Designing a nanobody against ribosome-binding factor A

The target is ribosome-binding factor A from Geobacter metallireducens: MYKRSDKVAEAIHELVSGLLVKGLKDPRIGFVTITGVKVSDDIRHATIYYTVMGSDEAKKSTLHGLNSSVGFIRKEVSKELRLRFAPELIFKYDESIEYGNRIDQLLKEIGSEEGGND

The starting nanobody, numbered sequentially along its chain, is: EVQLVESGGGLVQPGGSLRLSCAASGFTFRDYAISWVRQAPGKGLEWVSYINGEIGNTNYADSVKGRFTISRDNSKNTLYLQMNSLRAEDTASYYCARQSTKNVGLDVWGQGTLVTVSS

Folding the sequences together gives this model.
Amino acid sequence: MYKRSDKVAEAIHELVSGLLVKGLKDPRIGFVTITGVKVSDDIRHATIYYTVMGSDEAKKSTLHGLNSSVGFIRKEVSKELRLRFAPELIFKYDESIEYGNRIDQLLKEIGSEEGGND
Amino acid sequence: EVQLVESGGGLVQPGGSLRLSCAASGFTFRDYAISWVRQAPGKGLEWVSYINGEIGNTNYADSVKGRFTISRDNSKNTLYLQMNSLRAEDTASYYCARQSTKNVGLDVWGQGTLVTVSS
């Protein structure tokens, strides 16, 4: 049995990924991949986990750009999911996938099996 | 069917330039971010550059910043990589790859085009 919060999390994941690949206006946002979304049971909070390809400076720059875009992203989430109250969005870097400039994990996701730990 | 096809690779002298193209078909090109990724002989994959779909913000690996320029023409469904000041270490097969909107990573890849930088 799937919770409503899990279905909302899946929808936010897809929507936010789409906004990012299509593009946001803030040029500080680099190559971002959404790795997961967790939504609270009351659907008031969503944590959006992400990783960034590139240097530490790209990571820092991207965080600033994502934070300044939260209002726009939250509005799009509310509109597209037809929510009366959009959840508060928090972007959190996903430390578990960091390989610096390596993209092996991200590139092998499609059709992947359990490739282990790297 | 969803396809990406690279072209423009070849042999070039150090310090020279090449322009790679990537033709997209079977999907709404302007809605997707695309990357260039390269693989030097006997090495792993190295991400090179990224451009998002409609806004066109770009990002580059430190190893190519200032020398390579990614661009796209959404009316022609074509992605480009202008490579200037080429070095021997730029020798690789170059792939264009589309960023997934459903899964982590790049979900559609071209066949690659070989760039050899040699005197």

All structures and binding effects described here are computed predictions, not measurements.

What does Y50I/Q99V/T101K do to the starting nanobody? Predicted binding is much weaker. Originally, Tyr50 in CDR2 rests on target Phe31, Thr101 in CDR3 on target Val21, and Gln99 on both. Valine cannot keep Gln99's side-chain hydrogen bond to the backbone of target Val32, which may contribute, but the mutant has no reliable model.

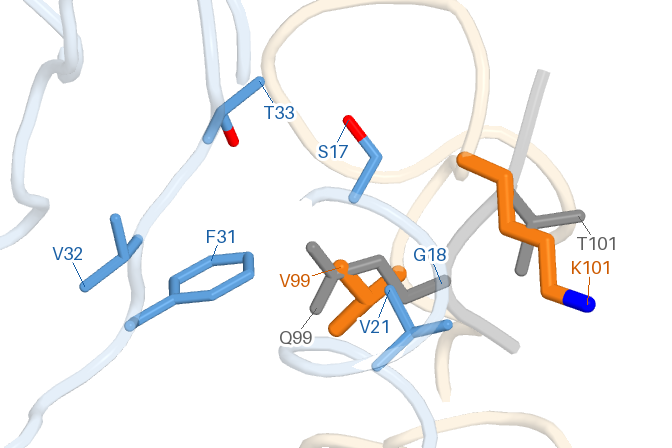
Q99V/T101K near target Val21, Phe31 and Val32, with old side chains gray, new ones orange and target residues blue. In every panel, a dashed line is a polar contact in that particular model; a bond that most other predictions lack is treated as absent in the text.

How does N52D/K102S fare? It comes out far behind in the prediction. Asn52 in CDR2 lies against target Lys22 and Gly23, while Lys102 only grazes target Glu14. A charge may be unwelcome at position 52, though the new contacts are uncertain.

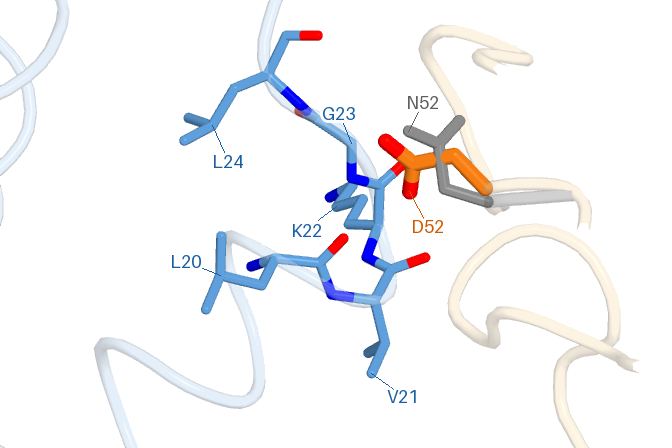
N52D overlaid on the parent's pose, near target Lys22 and Gly23.

What about I55Q/N57F in CDR2? This mutant is predicted to bind more weakly, with no clear placement. Ile55 covers target Gly23 through Lys25, and Asn57 hydrogen-bonds to that loop's backbone, which a phenyl ring cannot do.

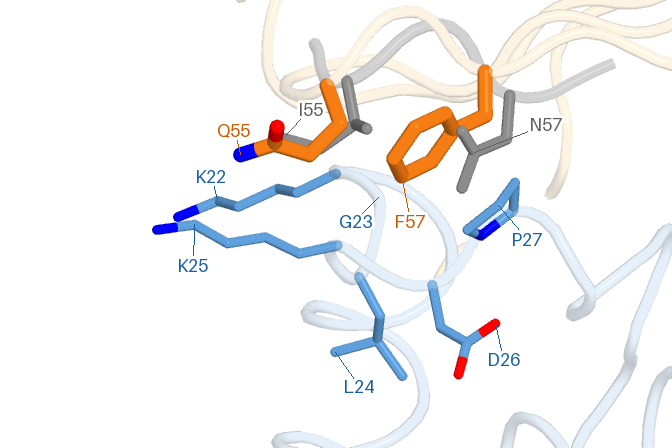
I55Q/N57F beside target Lys22 through Pro27.

What follows from N52K/G53Y? Predicted binding is weaker. Binder Gly53 makes backbone hydrogen bonds with target Val21 and Lys22, right beside Asn52. Larger side chains could crowd this close approach, although their arrangement is unresolved.

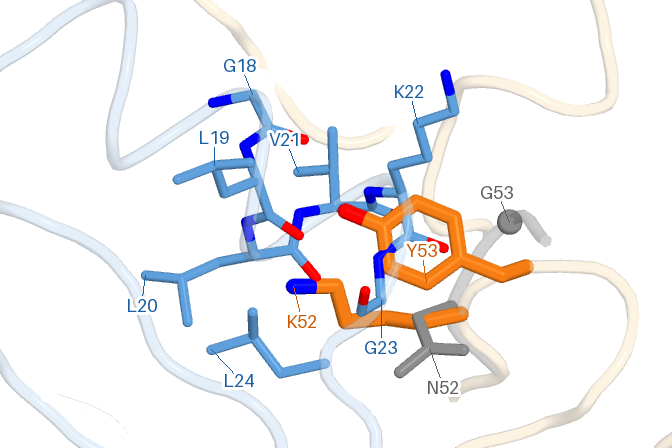
N52K/G53Y overlaid on the parent's pose, near target Val21 through Gly23.

How does G53Q/Q99L compare? It is predicted to be strongly deleterious. No dependable structure emerges, but glutamine adds bulk where Gly53 meets the target backbone, and leucine lacks the amide that links Gln99 to target Val32.

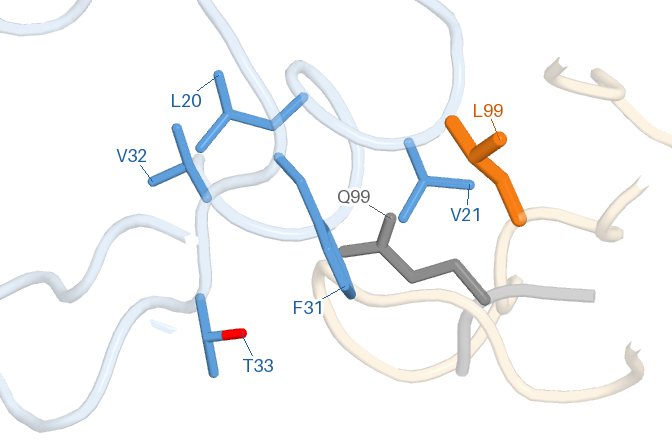
Q99L near target Val21, Phe31 and Val32.

What happens with E54G/I55V/T101Y? It falls behind in the prediction. Binder Glu54 and Ile55 bond to target Lys22 backbone to backbone, and their side chains pack along the target. Trimming them, or replacing Thr101 with a ring beside target Val21, may spoil the fit, but the pose is uncertain.

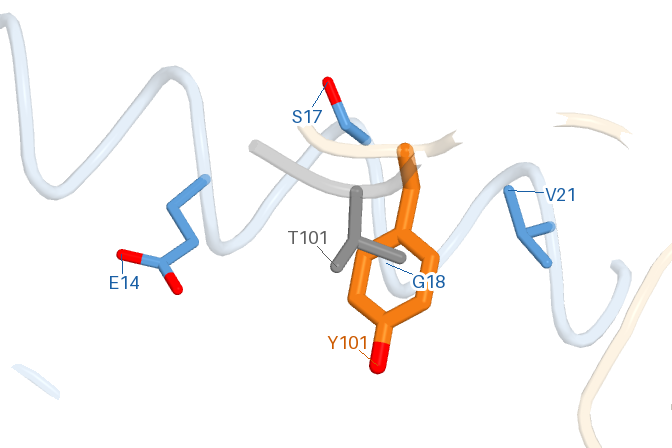
T101Y near target Ser17, Gly18 and Val21.

And Y50V/N57M/Q99A? Predicted binding is far weaker, and the mutant cannot be placed reliably. It gives up the aromatic ring against target Phe31 and both amides that bond to the target backbone from positions 57 and 99. Any of these losses could matter.

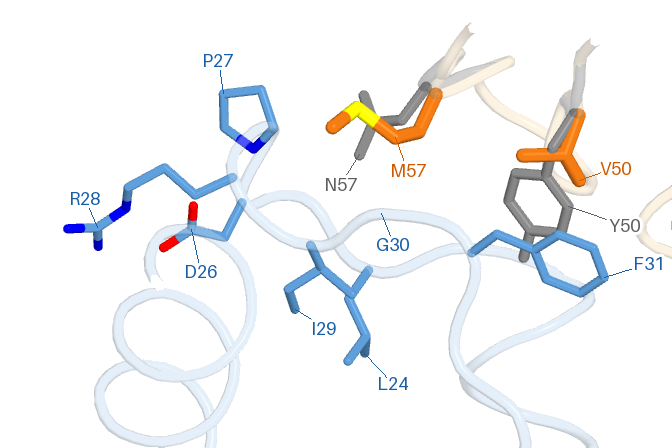
Y50V/N57M overlaid on the parent's pose, near target Pro27 and Phe31.

What is the effect of N52H/G53P/N103D? It is predicted to be highly deleterious. Binder Asn103 has no lasting contact, whereas Asn52 and Gly53 sit against target Lys22. Proline removes a backbone NH and may distort that turn, though no trustworthy model shows this.

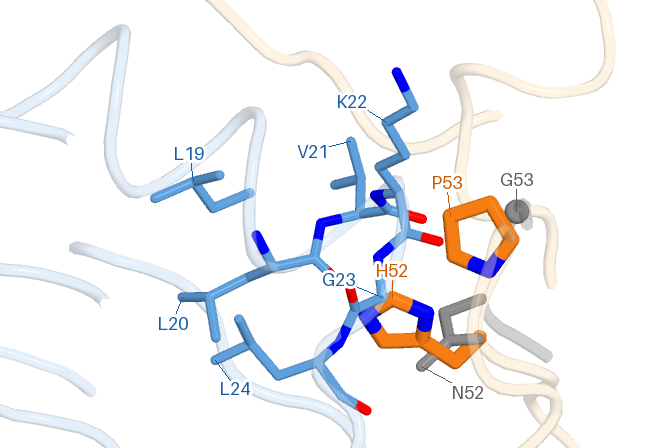
N52H/G53P overlaid on the parent's pose, near target Val21 through Gly23.

Where does Y50L/I55T land? It comes out behind in the prediction. Its geometry is unsettled, but leucine offers target Phe31 no ring, and threonine offers target Leu24 and Lys25 less nonpolar surface than isoleucine does.

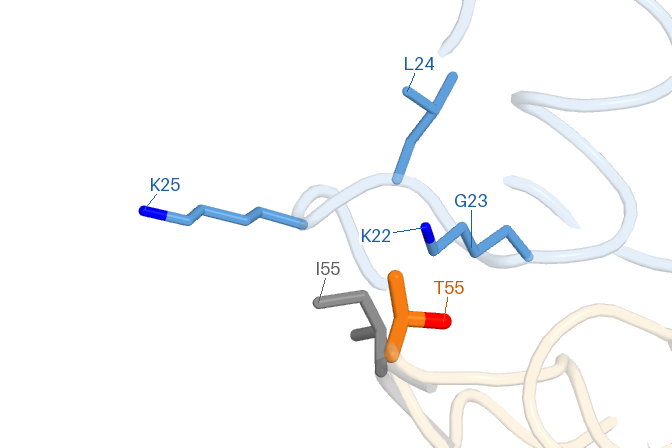
I55T overlaid on the parent's pose, beside target Gly23 through Lys25.

What does D31E/S35K/N52D do? It is predicted to bind much more weakly, without a clear pose. In CDR1, it lengthens the acid that pairs with target Lys22 and puts a long, charged side chain near target Phe31. It also repeats N52D, again alongside other mutations, so the cause stays open.

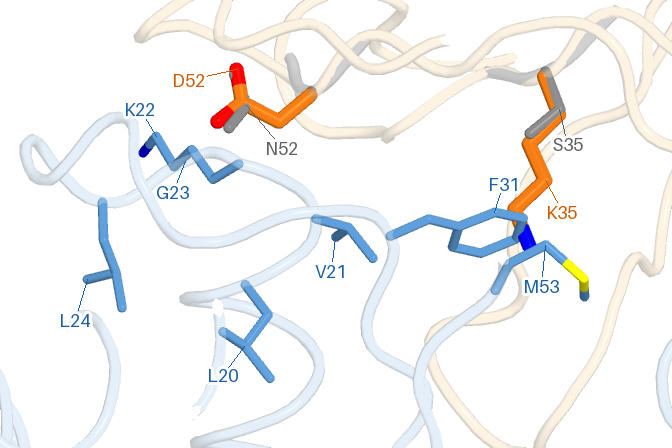
S35K/N52D overlaid on the parent's pose, near target Lys22, Phe31 and Met53.

How does Y50W/T101R fare? Predicted binding is stronger, and this mutant replaces the starting design as the parent sequence. Trp50 keeps the contact with target Phe31 and extends to Gly30, while Arg101 keeps target Val21 and reaches Gly18. Both larger side chains appear to cover more surface, but their contributions cannot be separated.

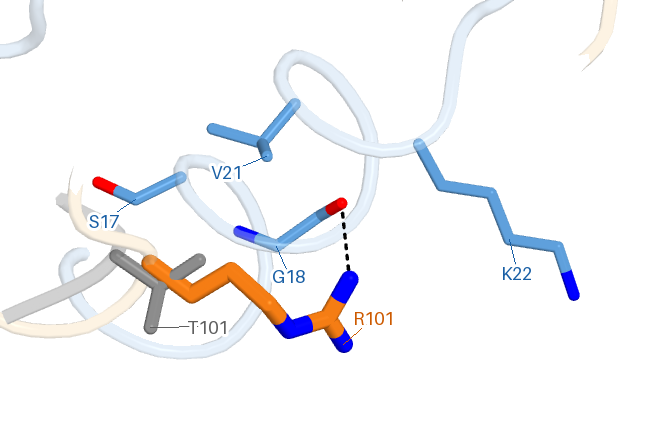
T101R near target Gly18 and Val21.

What about G53A/S100T? It trails the new parent sequence by a wide margin in the prediction and has no reliable placement. Binder Ser100 only brushes target Val21, whereas Gly53 bonds to the target backbone, so even a methyl group at position 53 may be too much.

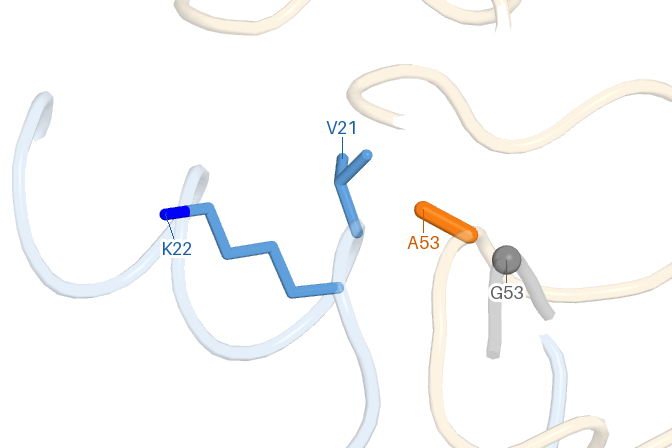
G53A beside target Val21 and Lys22.

What comes of Y32F/N59I? Predicted binding is weaker. Binder residue 32 skims target Val21 either way, and Ile59 adds target Phe31 to the Gly30 contact that Asn59 makes. These contacts do not explain the loss.

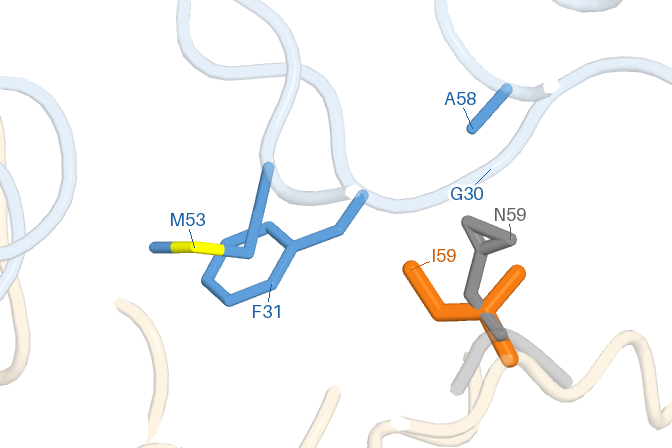
N59I near target Gly30 and Phe31.

How does D31F/R101Y compare? It is predicted to be strongly deleterious. The binder loses Asp31's salt bridge to target Lys22, and a rigid ring replaces the flexible arginine along target Gly18 and Val21. Either could be responsible, and the new contacts are unknown.

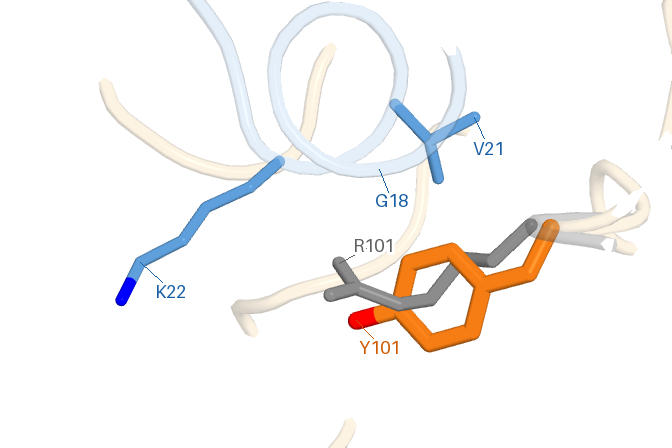
R101Y overlaid on the parent's pose, near target Gly18, Val21 and Lys22.

What does N103K/L106M do in CDR3? It is predicted to bind more tightly and becomes the parent sequence. Binder Leu106 only grazes the target, whereas Met106 settles against target Phe31, perhaps because its unbranched chain reaches farther. Position 103 has no stable contact before or after, but neither mutation is tested alone.

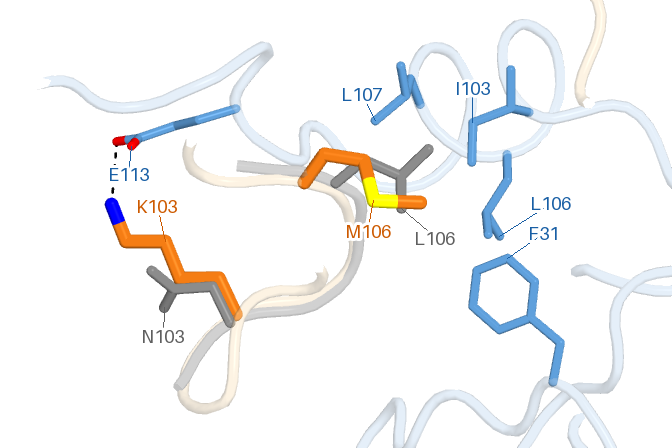
N103K/L106M near target Phe31, Leu106 and Leu107.

And R30D/I34L/G56S? It is predicted to be roughly neutral, so the parent sequence stays. Binder positions 30 and 34 make little or no contact. Ser56 adds a hydrogen bond to the backbone of target Leu24, Asn57 trades target Asp26 for Pro27, and Met106 reaches target Leu107, all without evident net gain.

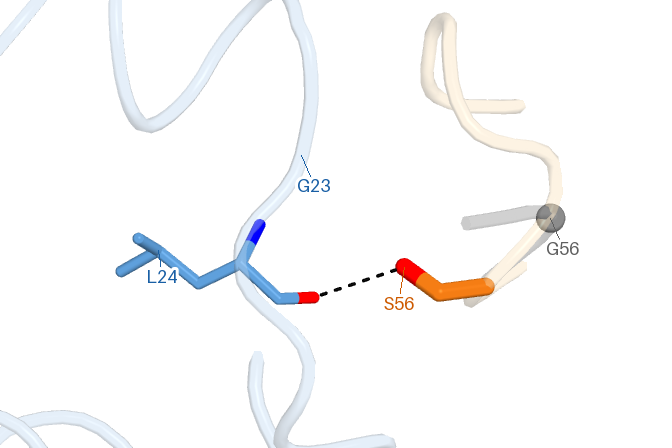
G56S beside target Gly23 and Leu24.

What happens with R30D/G56S/N57S? It comes out far ahead in the prediction, and all three mutations are carried forward. Asp30, like the arginine, scarcely meets target Lys22. Ser56 bonds to the backbone of target Leu24 and now leans on Lys25. Ser57 bonds to the target backbone at Pro27 and Ile29, where Asn57 uses Asp26 and Ile29. Comparison with the previous mutant suggests that the shorter Ser57 lets CDR2 fit this loop more closely, although I34L is also absent here.

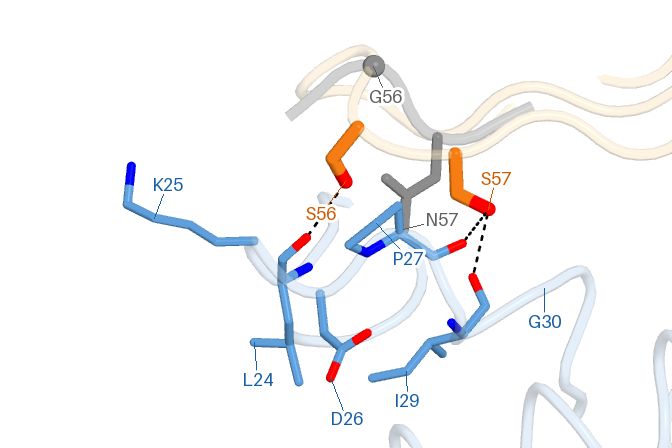
G56S/N57S beside target Leu24, Lys25, Pro27 and Ile29.

Where does F27I/G53D/D107E land? Predicted binding is much weaker, with no dependable pose. Binder Phe27 and Asp107 have no persistent target contacts, so suspicion falls on the bulk and charge added at position 53, though indirect effects are possible.

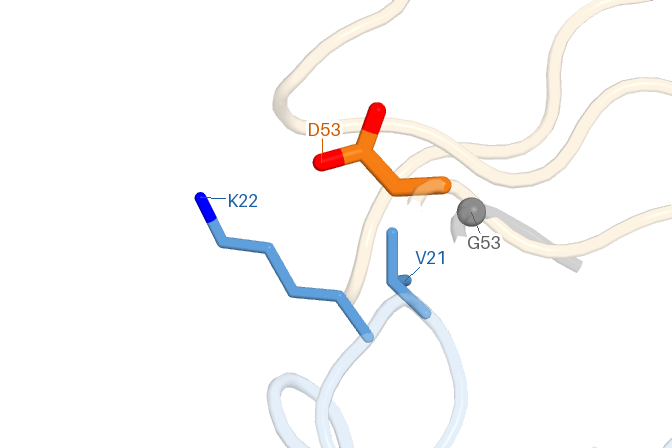
G53D beside target Val21 and Lys22.

What is the effect of G53A/V104K? This mutant is predicted to bind far more weakly. Lys104 keeps valine's contact with target Thr33 but trades target Leu106 for a salt bridge with Glu109. Ala53 touches target Lys22 yet loses glycine's backbone hydrogen bonds, and binder Ala33 and Glu54 lose theirs to target Val21 and Lys22, respectively. The new contacts apparently cannot make up for this disrupted network.

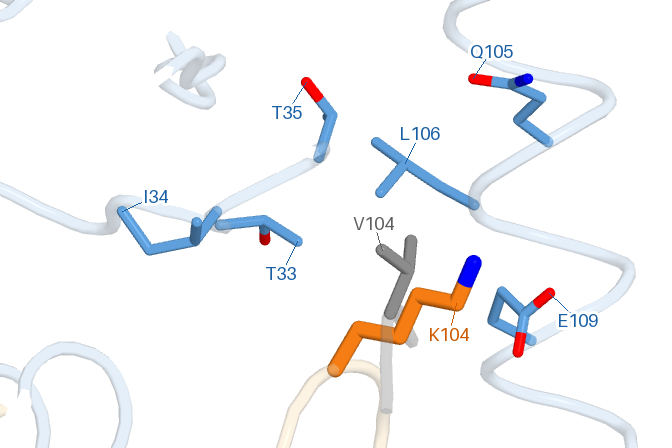
V104K near target Thr33, Leu106 and Glu109.

Which design is best overall? R30D/Y50W/G56S/N57S/T101R/N103K/L106M has a confidently modelled interface and is predicted to bind much more tightly than the start: EVQLVESGGGLVQPGGSLRLSCAASGFTFDDYAISWVRQAPGKGLEWVSWINGEISSTNYADSVKGRFTISRDNSKNTLYLQMNSLRAEDTASYYCARQSRKKVGMDVWGQGTLVTVSS

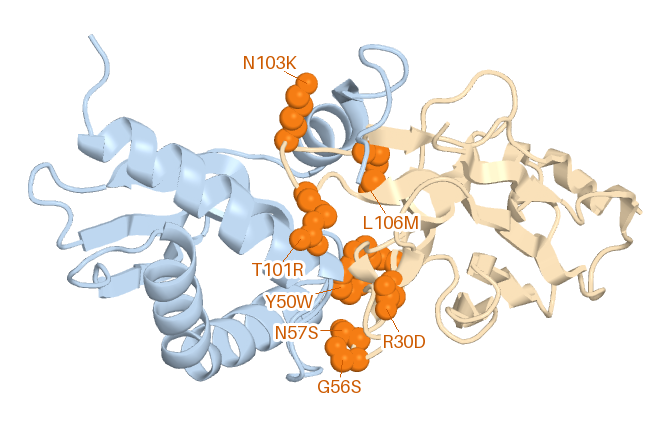
The final complex, with the target pale blue, the binder pale orange and mutated side chains as orange spheres.

What does this target want from a binder? The predictions favor close backbone pairing with target Val21 and Lys22, made by binder Asp31, Ala33, Gly53 and Glu54, with both acids also forming salt bridges to that lysine. Along the target loop from Leu24 to Ile29, they favor small hydrogen-bonding side chains, as in the binder's Ser56 and Ser57 together.

Around target Phe31, the preferred design has aromatic Trp47 and Trp50, flexible Met106, and Gln99, whose amide reaches the backbone of target Val32. Binder Arg101 lies along target Gly18 and Val21, while nonpolar Val104, Leu45 and Trp109 meet target Leu106, Leu107 and Ile110.

The predictions argue against replacing binder Gly53, Asn52, Gln99, Asp31 or Ile55, and against an aliphatic residue at position 50 or tyrosine at 101. Every mutant with such a change is predicted to bind more weakly, although each carries other mutations too. An added contact is no guarantee of stronger predicted binding, especially when backbone hydrogen bonds are lost along the way.